The starting design is a 68-residue minibinder aimed at the chemotaxis protein CheW from Xanthomonadales.

Target sequence: MAGVSPFDTLLDYEQRSLAHVAGLPEQIDAPGLWRGIAFRLGQRRLAASITEVTEILSFPVLTSVPGSKFWLMGVANVRGNLVSVIDVRGFIEGERSTHNEKSRVLVIRQHGSLVGLLVDEILGQRAFVDANLREGEMEADERYRRYIERFYETSGTGYGIFSMAALTRTPEFTQAAI

Starting binder: MSPRERRLEELRREMERALREGDGEAAFEALIGMIELFNGSRDDPAIQEKIMEAYVESLRLYLKKFGQ

Structure prediction before any mutation:
């Protein structure tokens, strides 16, 4: 079907807003500008720094690792790199996630190699400035709190800033994400 | 036997020894070595396939013995 979904319309709006912010000379050079990739884990809208995300992929062909934790989806050859693929929501919440056609893999660098993070949906690029900061807000769920540094808001929509560095320093994650 | 095949066999033996001795650090280093060998072998898909097979088996055994 060639129609435009409501979600495509909303994403296009946010991408035009991001491009407008990114296209203005003073905003490109503006102090405090933060850019990231917005994504969803369950009901949570999060964003990771654009400098932490190497690329975004559809679900790759995986080789299973029998007997591994359920959140280690498998290992893939991504353009000649050996990449472990981790179900991030499953890792953080301790239960298997459901995957669908919206699921994507965020590729990040861990200790000089690559690891793939399966997320529930990619919401597009976002740009925030200090004025967008939600002062004093903290993630209530302890399992997520260690990974969410702060919150930004634009147009009534909030985003928790997800630290890939904190994730990759978690011992259980490092062991499986080699 | 090619240099890459020789290196892979060396890494397999290091993994086997580390598993037998309960040396988790040595086992982890062998896995890293396999990743590095894989990433350095992009010009030879056949050897990359062999490395992937060895890596998956080694990772399975590593996680079984030292996982969490």
């Amino acid at each position: 079907m060639a129609g435009v979904s409501p979600f495509d319309t909303l994403l296009d709006y946010e991408q035009r807003s991001l491009a407008h912010v990114a296209g203005l000379p003073e905003q490109i050079d503006a102090p405090g500008l933060w850019r990231g990739i917005a994504f969803r884990l369950g009901q949570r809208r999060l964003a990771a720094s654009i400098t932490e995300v190497t690329e975004i992929l559809s679900f790759p062909v995986l080789t299973s690792v029998p007997g591994s934790k359920f959140w280690l989806m498998g290992v893939a050859n991504v353009r000649g790199n050996l990449v472990s693929v981790i179900d991030v929501r499953g890792f953080i919440e301790g239960e298997r996630s459901t995957h669908n056609e919206k699921s994507r893999v965020l590729v990040i660098r861990q200790h000089g190699s690559l690891v793939g993070l399966l997320v529930d949906e990619i919401l597009g690029q976002r740009a925030f400035v200090d004025a967008n900061l939600r002062e004093g807000e903290m993630e209530a769920d302890e399992r997520y709190r260690r990974y969410i540094e702060r919150f930004y808001e634009t147009s009534g929509t909030g985003y928790g800033i997800f630290s890939m560095a904190a994730l990759t320093r978690t011992p259980e994650f490092t062991q499986a994400a080699i | 036997m090619s240099p890459r095949e020789r290196r892979l066999e060396e890494l397999r033996r290091e993994m086997e020894r580390a598993l037998r001795e309960g040396d988790g650090e040595a086992a982890f280093e062998a896995l890293i070595g396999m990743i590095e060998l894989f990433n350095g072998s992009r010009d030879d898909p056949a050897i990359q396939e062999k490395i992937m097979e060895a890596y998956v088996e080694s990772l399975r055994l590593y996680l079984k013995k030292f996982g969490q």

The binder lays its second and third helices against the target. Its Phe38, Asn39, Arg42 and Gln48 gather around the target's Asn77 to Leu82 stretch, while its Met52, Tyr55, Val56 and Leu59 cover a nonpolar patch formed by the target's Val65, Val75 and Leu82. The binder's Phe28, Leu31 and Ile35 meet Ile178, the target's last residue, and the end of the third helix lies against the target's Gln175. All structures and outcomes here come from computational prediction of the interface, not from measurement.

## Round 1: Ser2 and Gln68

The mutations are Ser2→Thr + Gln68→Asn. The binder's Ser2 has no steady target contact, while its terminal Gln68 rests on the target's Lys69 and hydrogen-bonds through its backbone to Gln175. The pair leaves predicted affinity about as it is. Thr2 also stays clear, and Asn68 makes a backbone hydrogen bond to Lys69 instead, perhaps an even trade. The starting design remains the running best.

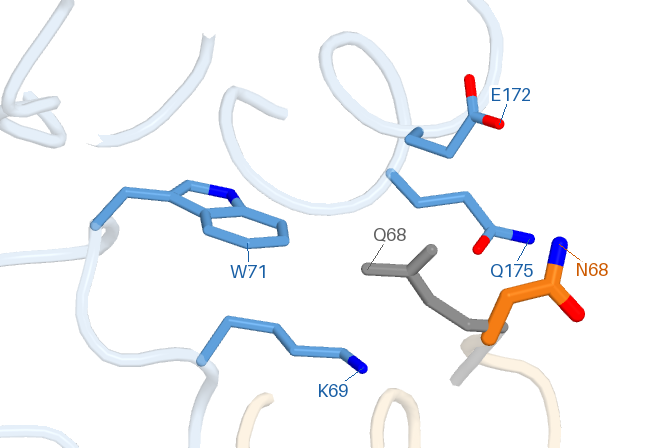
Gln68→Asn, with the old side chain in gray, the new one in orange, and the target's Lys69, Trp71, Glu172 and Gln175 in blue. Dashes in these pictures mark polar contacts in a single prediction; the text follows the consensus of the predictions, so the two can differ.

## Round 2: Leu59 and Leu63

Leu59→Met + Leu63→Arg changes two leucines on the binder's third helix, which touch the target's Val65 and Gln175, respectively. The predicted verdict is strongly unfavorable. The variant has no reliable placement on the target, so there are no new contacts to read. A long, charged arginine may fit poorly here, but the methionine could also be responsible. Neither is kept.

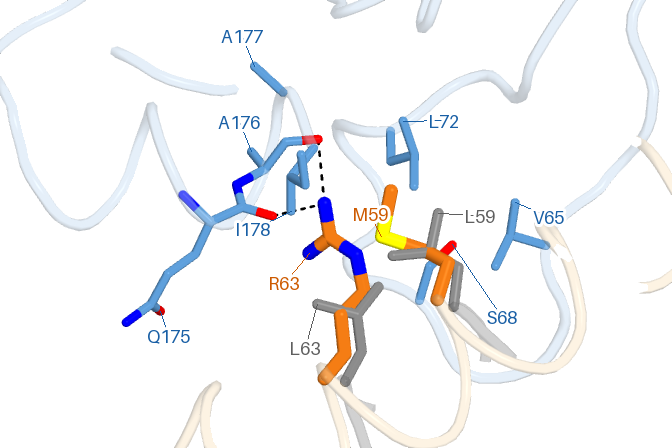
Leu59→Met + Leu63→Arg near the target's Val65, Ser68, Leu72 and Gln175 to Ile178.

## Round 3: Phe38 and Gln68

In Phe38→Leu + Gln68→Phe, the first mutation replaces a second-helix ring that lies across the target's Asn77, Gly80, Asn81 and Leu82. The second replaces the glutamine touching Lys69 and Gln175. With both introduced, predicted affinity falls sharply, and the binder's position becomes uncertain. Leucine may cover this stretch less well than a flat ring, though its effect cannot be separated from that of Phe68. Both are discarded.

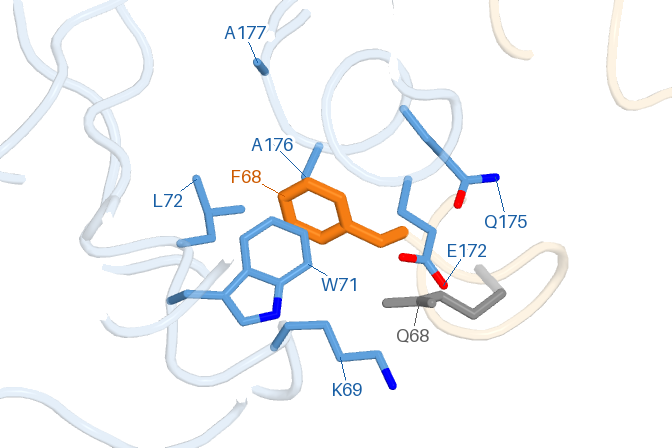
Gln68→Phe, overlaid on the earlier design's pose, near the target's Lys69, Trp71, Leu72, Glu172 and Gln175.

## Round 4: Gln68

Gln68→Asn now appears alone, shortening the binder residue that meets the target's Lys69 and Gln175. The modelled complex is likely no different in strength from that of the running best, which stays in place. Asn68 again bonds to Lys69 through its backbone, suggesting that the exact length of this side chain matters little.

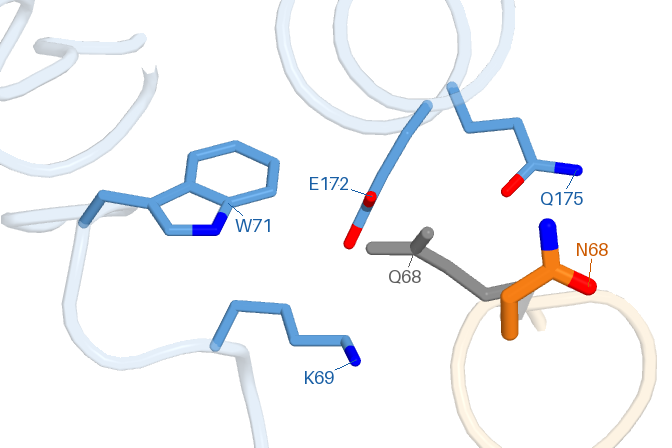
Gln68→Asn beside the target's Lys69, Trp71, Glu172 and Gln175.

## Round 5: Ile32

Ile32→Ala trims a second-helix residue that only grazes the target's Ile178. It leaves the binder's predicted hold much tighter, and the variant becomes the running best. Ala32 also just brushes Ile178, so the contacts do not explain the gain. Alanine favors helices more than a beta-branched isoleucine does, and its small size may let neighboring side chains settle better.

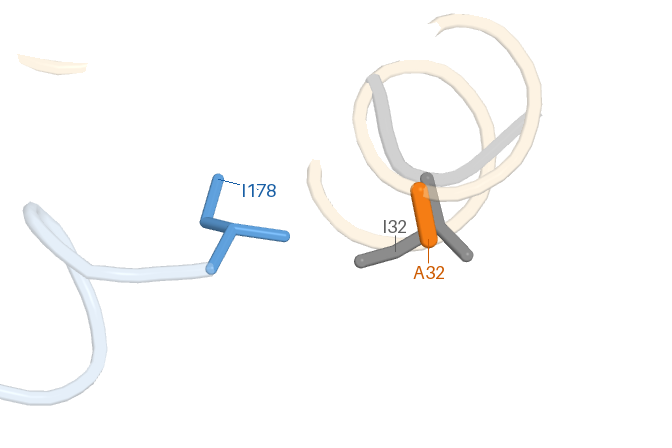
Ile32→Ala next to the target's Ile178.

## Round 6: Tyr55

Tyr55→Phe removes the hydroxyl from a third-helix ring that sits on the target's Val75 and Leu82. This greatly weakens predicted affinity, and Tyr55 stays. Phe55 touches the same residues, so the contacts give no explanation. Since only the hydroxyl differs, it may have a polar role near the target's Ser84 and Ile178.

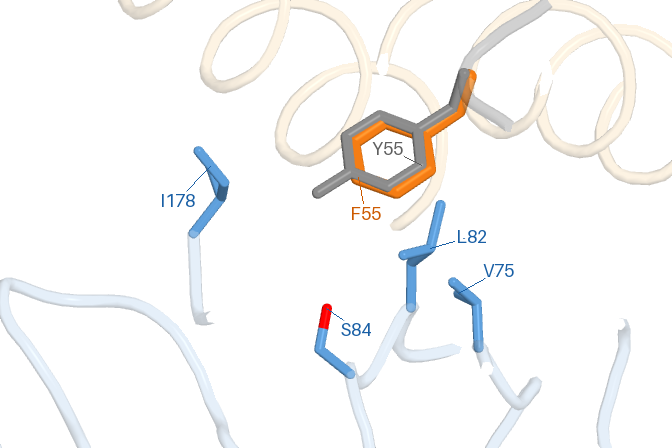
Tyr55→Phe among the target's Val75, Leu82, Ser84 and Ile178.

## Round 7: Leu63

Leu63→Val shortens the binder side chain resting on the target's Gln175. The computed verdict is unfavorable, and the mutation is dropped. Val63 touches the target's Ser68, Lys69 and Ala176 instead, and the binder's Tyr62 picks up Ile178, but its Phe66 loses a backbone hydrogen bond to Gln175. The end of the helix seems to shift, and the new contacts evidently do not make up for it.

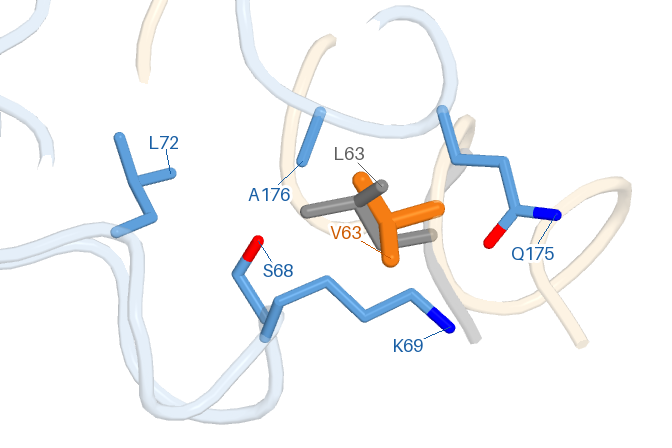
Leu63→Val with the target's Ser68, Lys69, Leu72, Gln175 and Ala176.

## Round 8: Ala32 and Asn39

Ala32→Pro + Asn39→Asp alters the binder's second helix twice. Ala32 skims the target's Ile178, while Asn39 lies against Asn81 and hydrogen-bonds to the backbone of Leu82. With this pair, predicted affinity falls, so neither is carried forward.

Pro32 still skims Ile178, and Asp39 keeps the old contacts while adding a hydrogen bond to Asn81. Elsewhere, the binder's Leu63 and Phe66 let go of Gln175. Proline lacks the backbone NH that a helix needs and is a plausible cause, though the new negative charge may contribute.

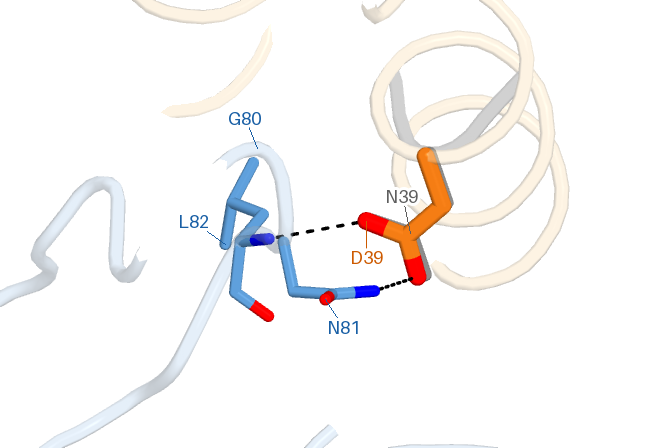
Asn39→Asp facing the target's Gly80, Asn81 and Leu82.

## Round 9: Asn39 and Tyr55

Asn39→Arg + Tyr55→Phe changes the binder's link to the target's Asn81 and Leu82 backbone, along with the ring on Val75 and Leu82. The modelled complex is likely far looser than with the running best, and the pair is set aside.

Arg39 hydrogen-bonds to Asn81 but misses Leu82, and the binder's Gln48 loses its bond to the Gly80 backbone. Phe55 keeps the ring's contacts, yet it was very costly alone, so the arginine's share is unknown.

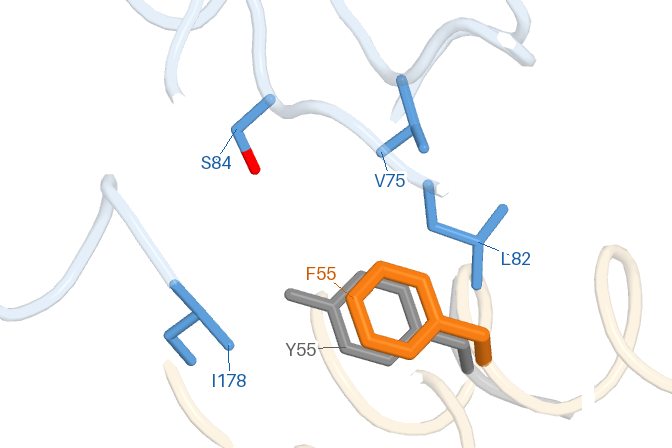
Tyr55→Phe with the target's Val75, Leu82, Ser84 and Ile178.

## Round 10: Ile35

Ile35→Met puts a flexible, unbranched side chain where the binder's second helix presses on the target's Ile178. It leaves the predicted hold looser, so Ile35 is retained. Met35 still touches Ile178, and the contacts alone do not account for the loss. The more rigid isoleucine may simply fit better.

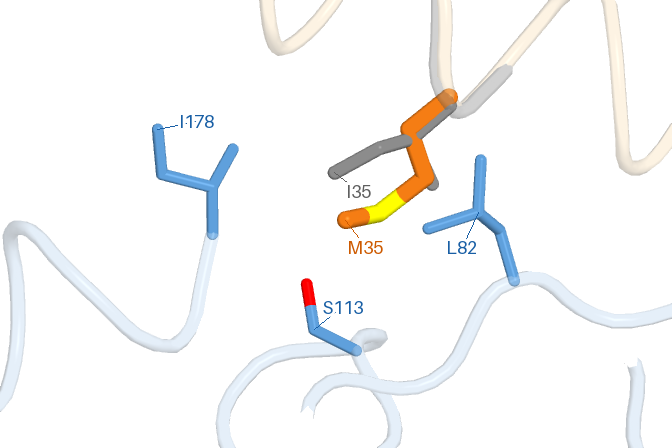
Ile35→Met near the target's Leu82, Ser113 and Ile178.

## Round 11: Tyr62

Tyr62→Asn swaps a third-helix ring lying on the target's Gln175 for a small amide. Predicted affinity is essentially unchanged, and the running best stands. Asn62 hardly reaches Gln175, while the binder's Leu63 gains a contact with the target's Ser68. The ring appears dispensable in this design, a reminder that touching the target need not mean contributing much.

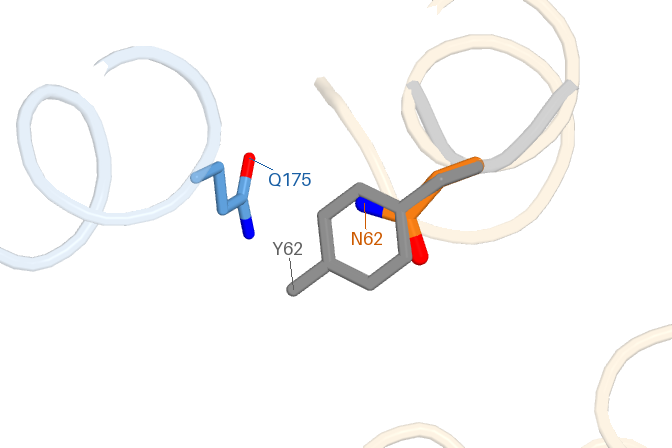
Tyr62→Asn beside the target's Gln175.

## Round 12: Asn39 and Tyr62

Asn39→His + Tyr62→Arg replaces the binder's amide at the target's Asn81 and Leu82, and its ring at Gln175. The predicted verdict is strongly unfavorable, and neither mutation is kept.

His39 preserves the asparagine's contacts, and Arg62 hydrogen-bonds to the Gln175 backbone. However, the binder's Leu63 and Phe66 both lose Gln175. The new bond may come at the price of displacing the helix end, but either mutation could be behind the loss.

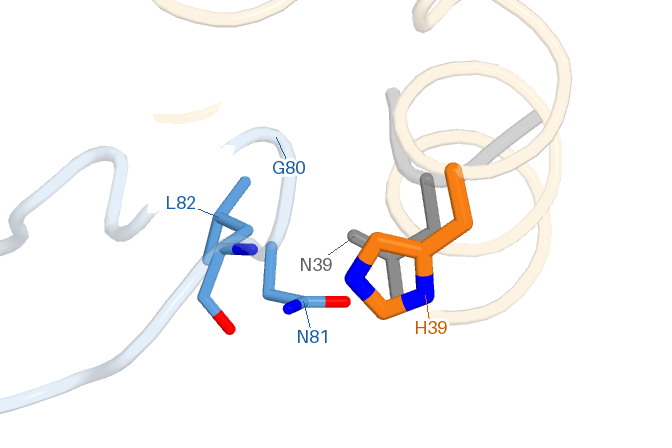
Asn39→His against the target's Gly80, Asn81 and Leu82.

## Round 13: Leu63

Leu63→Ser makes the binder's side chain at the target's Gln175 small and polar. With serine introduced, predicted affinity falls, and Leu63 stays. Ser63 touches the target's Ser68, while the binder's Tyr62 and Phe66 lose their contacts with Gln175. Since nonpolar valine also did worse, leucine's reach seems to help seat this end of the helix.

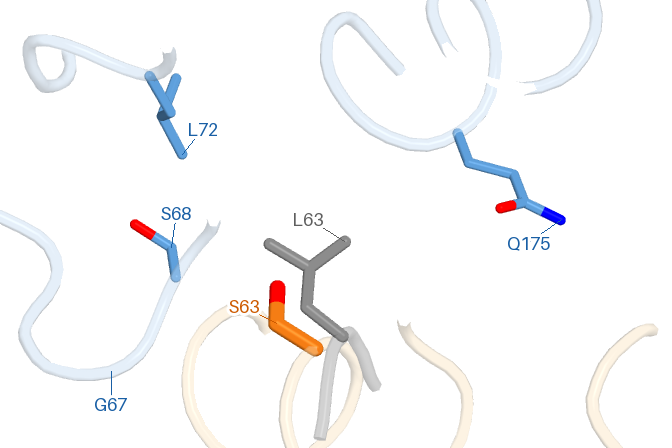
Leu63→Ser near the target's Gly67, Ser68, Leu72 and Gln175.

## Round 14: Arg42

Arg42→Phe changes a binder loop residue that lies on the target's Gly80 and hydrogen-bonds to Asn81. The modelled complex is likely much looser than with the running best, so the arginine is kept. Phe42 scarcely meets Gly80, and its ring cannot replace the hydrogen bond. This turn of the target probably needs a polar partner with a long reach.

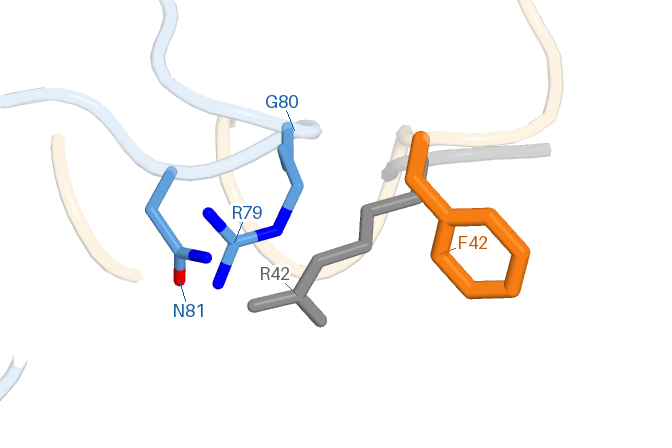
Arg42→Phe at the target's Arg79, Gly80 and Asn81.

## Round 15: Leu31

Leu31→Glu introduces a negative charge where the binder's second helix packs against the target's Ile178. It leaves the predicted hold far looser and is not adopted. No dependable pose emerges. Burying a carboxylate against isoleucine is probably costly, and the target's own terminal carboxylate could add repulsion.

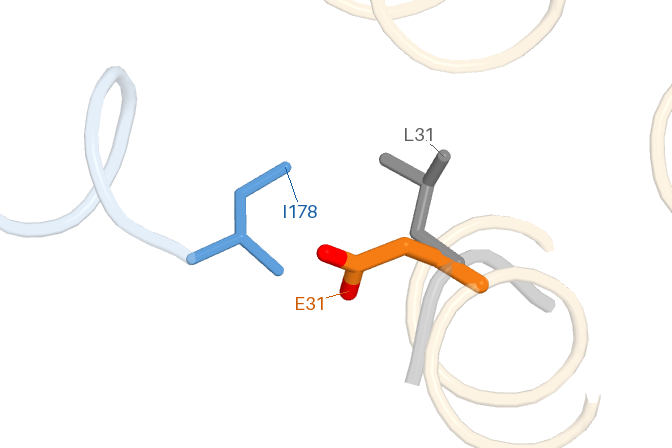
Leu31→Glu next to the target's Ile178.

## Round 16: Phe38 and Phe66

Phe38→Arg + Phe66→Lys replaces two binder rings with positive charges. Phe38 covers the target's Asn77, Gly80, Asn81 and Leu82, while Phe66 bonds to Gln175 through its backbone. The pair greatly weakens predicted affinity and is dropped, with the binder's placement again uncertain. Both variants lacking Phe38 behave this way, which suggests that its ring matters, although each carries a second mutation.

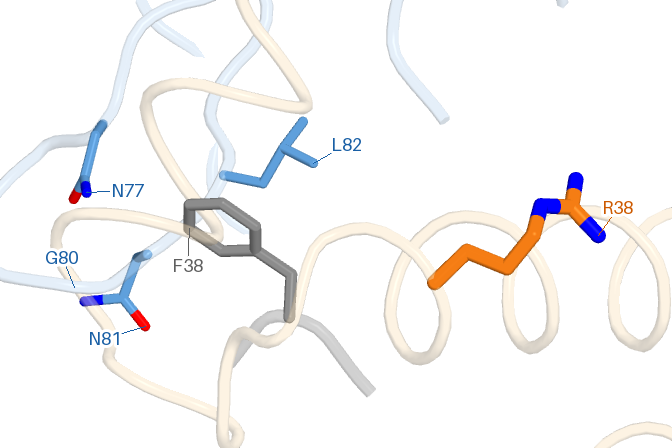
Phe38→Arg, overlaid on the earlier design's pose, with the target's Asn77, Gly80, Asn81 and Leu82.

## Round 17: Phe28 and Leu59

In Phe28→His + Leu59→Lys, the binder's Phe28 starts out against the target's Thr174 and Ile178, and its Leu59 against Val65. The predicted verdict is favorable, and the variant becomes the running best.

His28 keeps only the Ile178 contact. Lys59 lies along the target's Val65 and Val75 and hydrogen-bonds to Ser84 and to the backbones of Ala176 and Ile178. The binder's Tyr55 now packs against Ile178 and bonds to its backbone, and Tyr62 reaches Ile178 too.

Lysine seems to suit this spot because its hydrocarbon stem covers the valines while its charged tip finds oxygens beyond them. That makes it the likelier source of the gain, but neither mutation is tested alone.

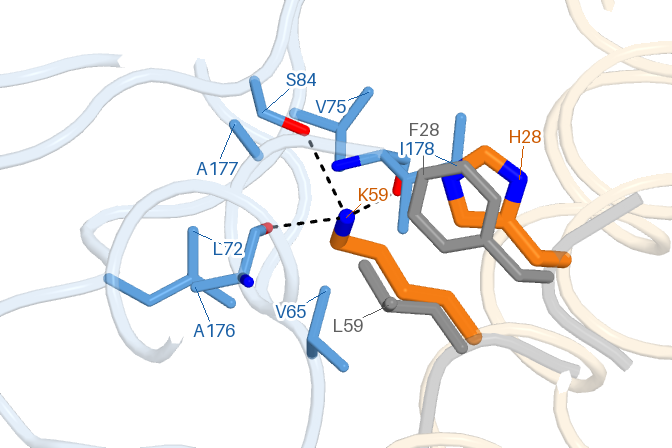
Phe28→His + Leu59→Lys with the target's Val65, Leu72, Val75, Ser84 and Ala176 to Ile178.

## What this target wants

The best design overall carries Phe28→His + Ile32→Ala + Leu59→Lys. It is predicted to bind far more tightly than the starting design, with a confidently modelled interface.

Final binder: MSPRERRLEELRREMERALREGDGEAAHEALAGMIELFNGSRDDPAIQEKIMEAYVESKRLYLKKFGQ

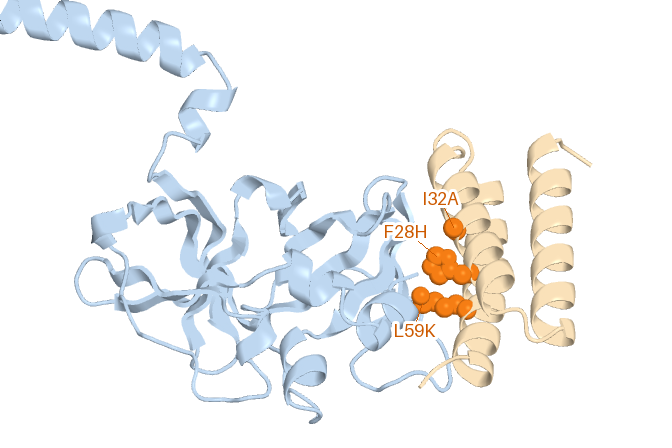
The whole final complex, with the target in pale blue, the binder in pale orange and the side chains that differ from the start as orange spheres.

Around the target's Ile178, the predictions favor the binder's nonpolar Leu31 and Ile35, with a small alanine at 32 and room for histidine at 28. Over the target's Val65, Val75 and Leu82, they favor side chains that combine a nonpolar body with a polar tip: Tyr55, hydroxyl included, and probably Lys59. The binder's Met52 and Val56 also pack on this patch but are never varied.

At the target's Asn77 to Leu82 stretch, the predictions favor the binder's hydrogen-bonding Arg42 and, on evidence from paired mutations only, the ring of Phe38 and the compact amide of Asn39. Near the target's Gln175, leucine at binder position 63 fares better than shorter residues, while positions 62 and 68 tolerate asparagine.

The changes to avoid, as predicted, are a negative charge at 31, methionine at 35, phenylalanine at 42 or 55, a shorter side chain at 63, and probably proline within the second helix.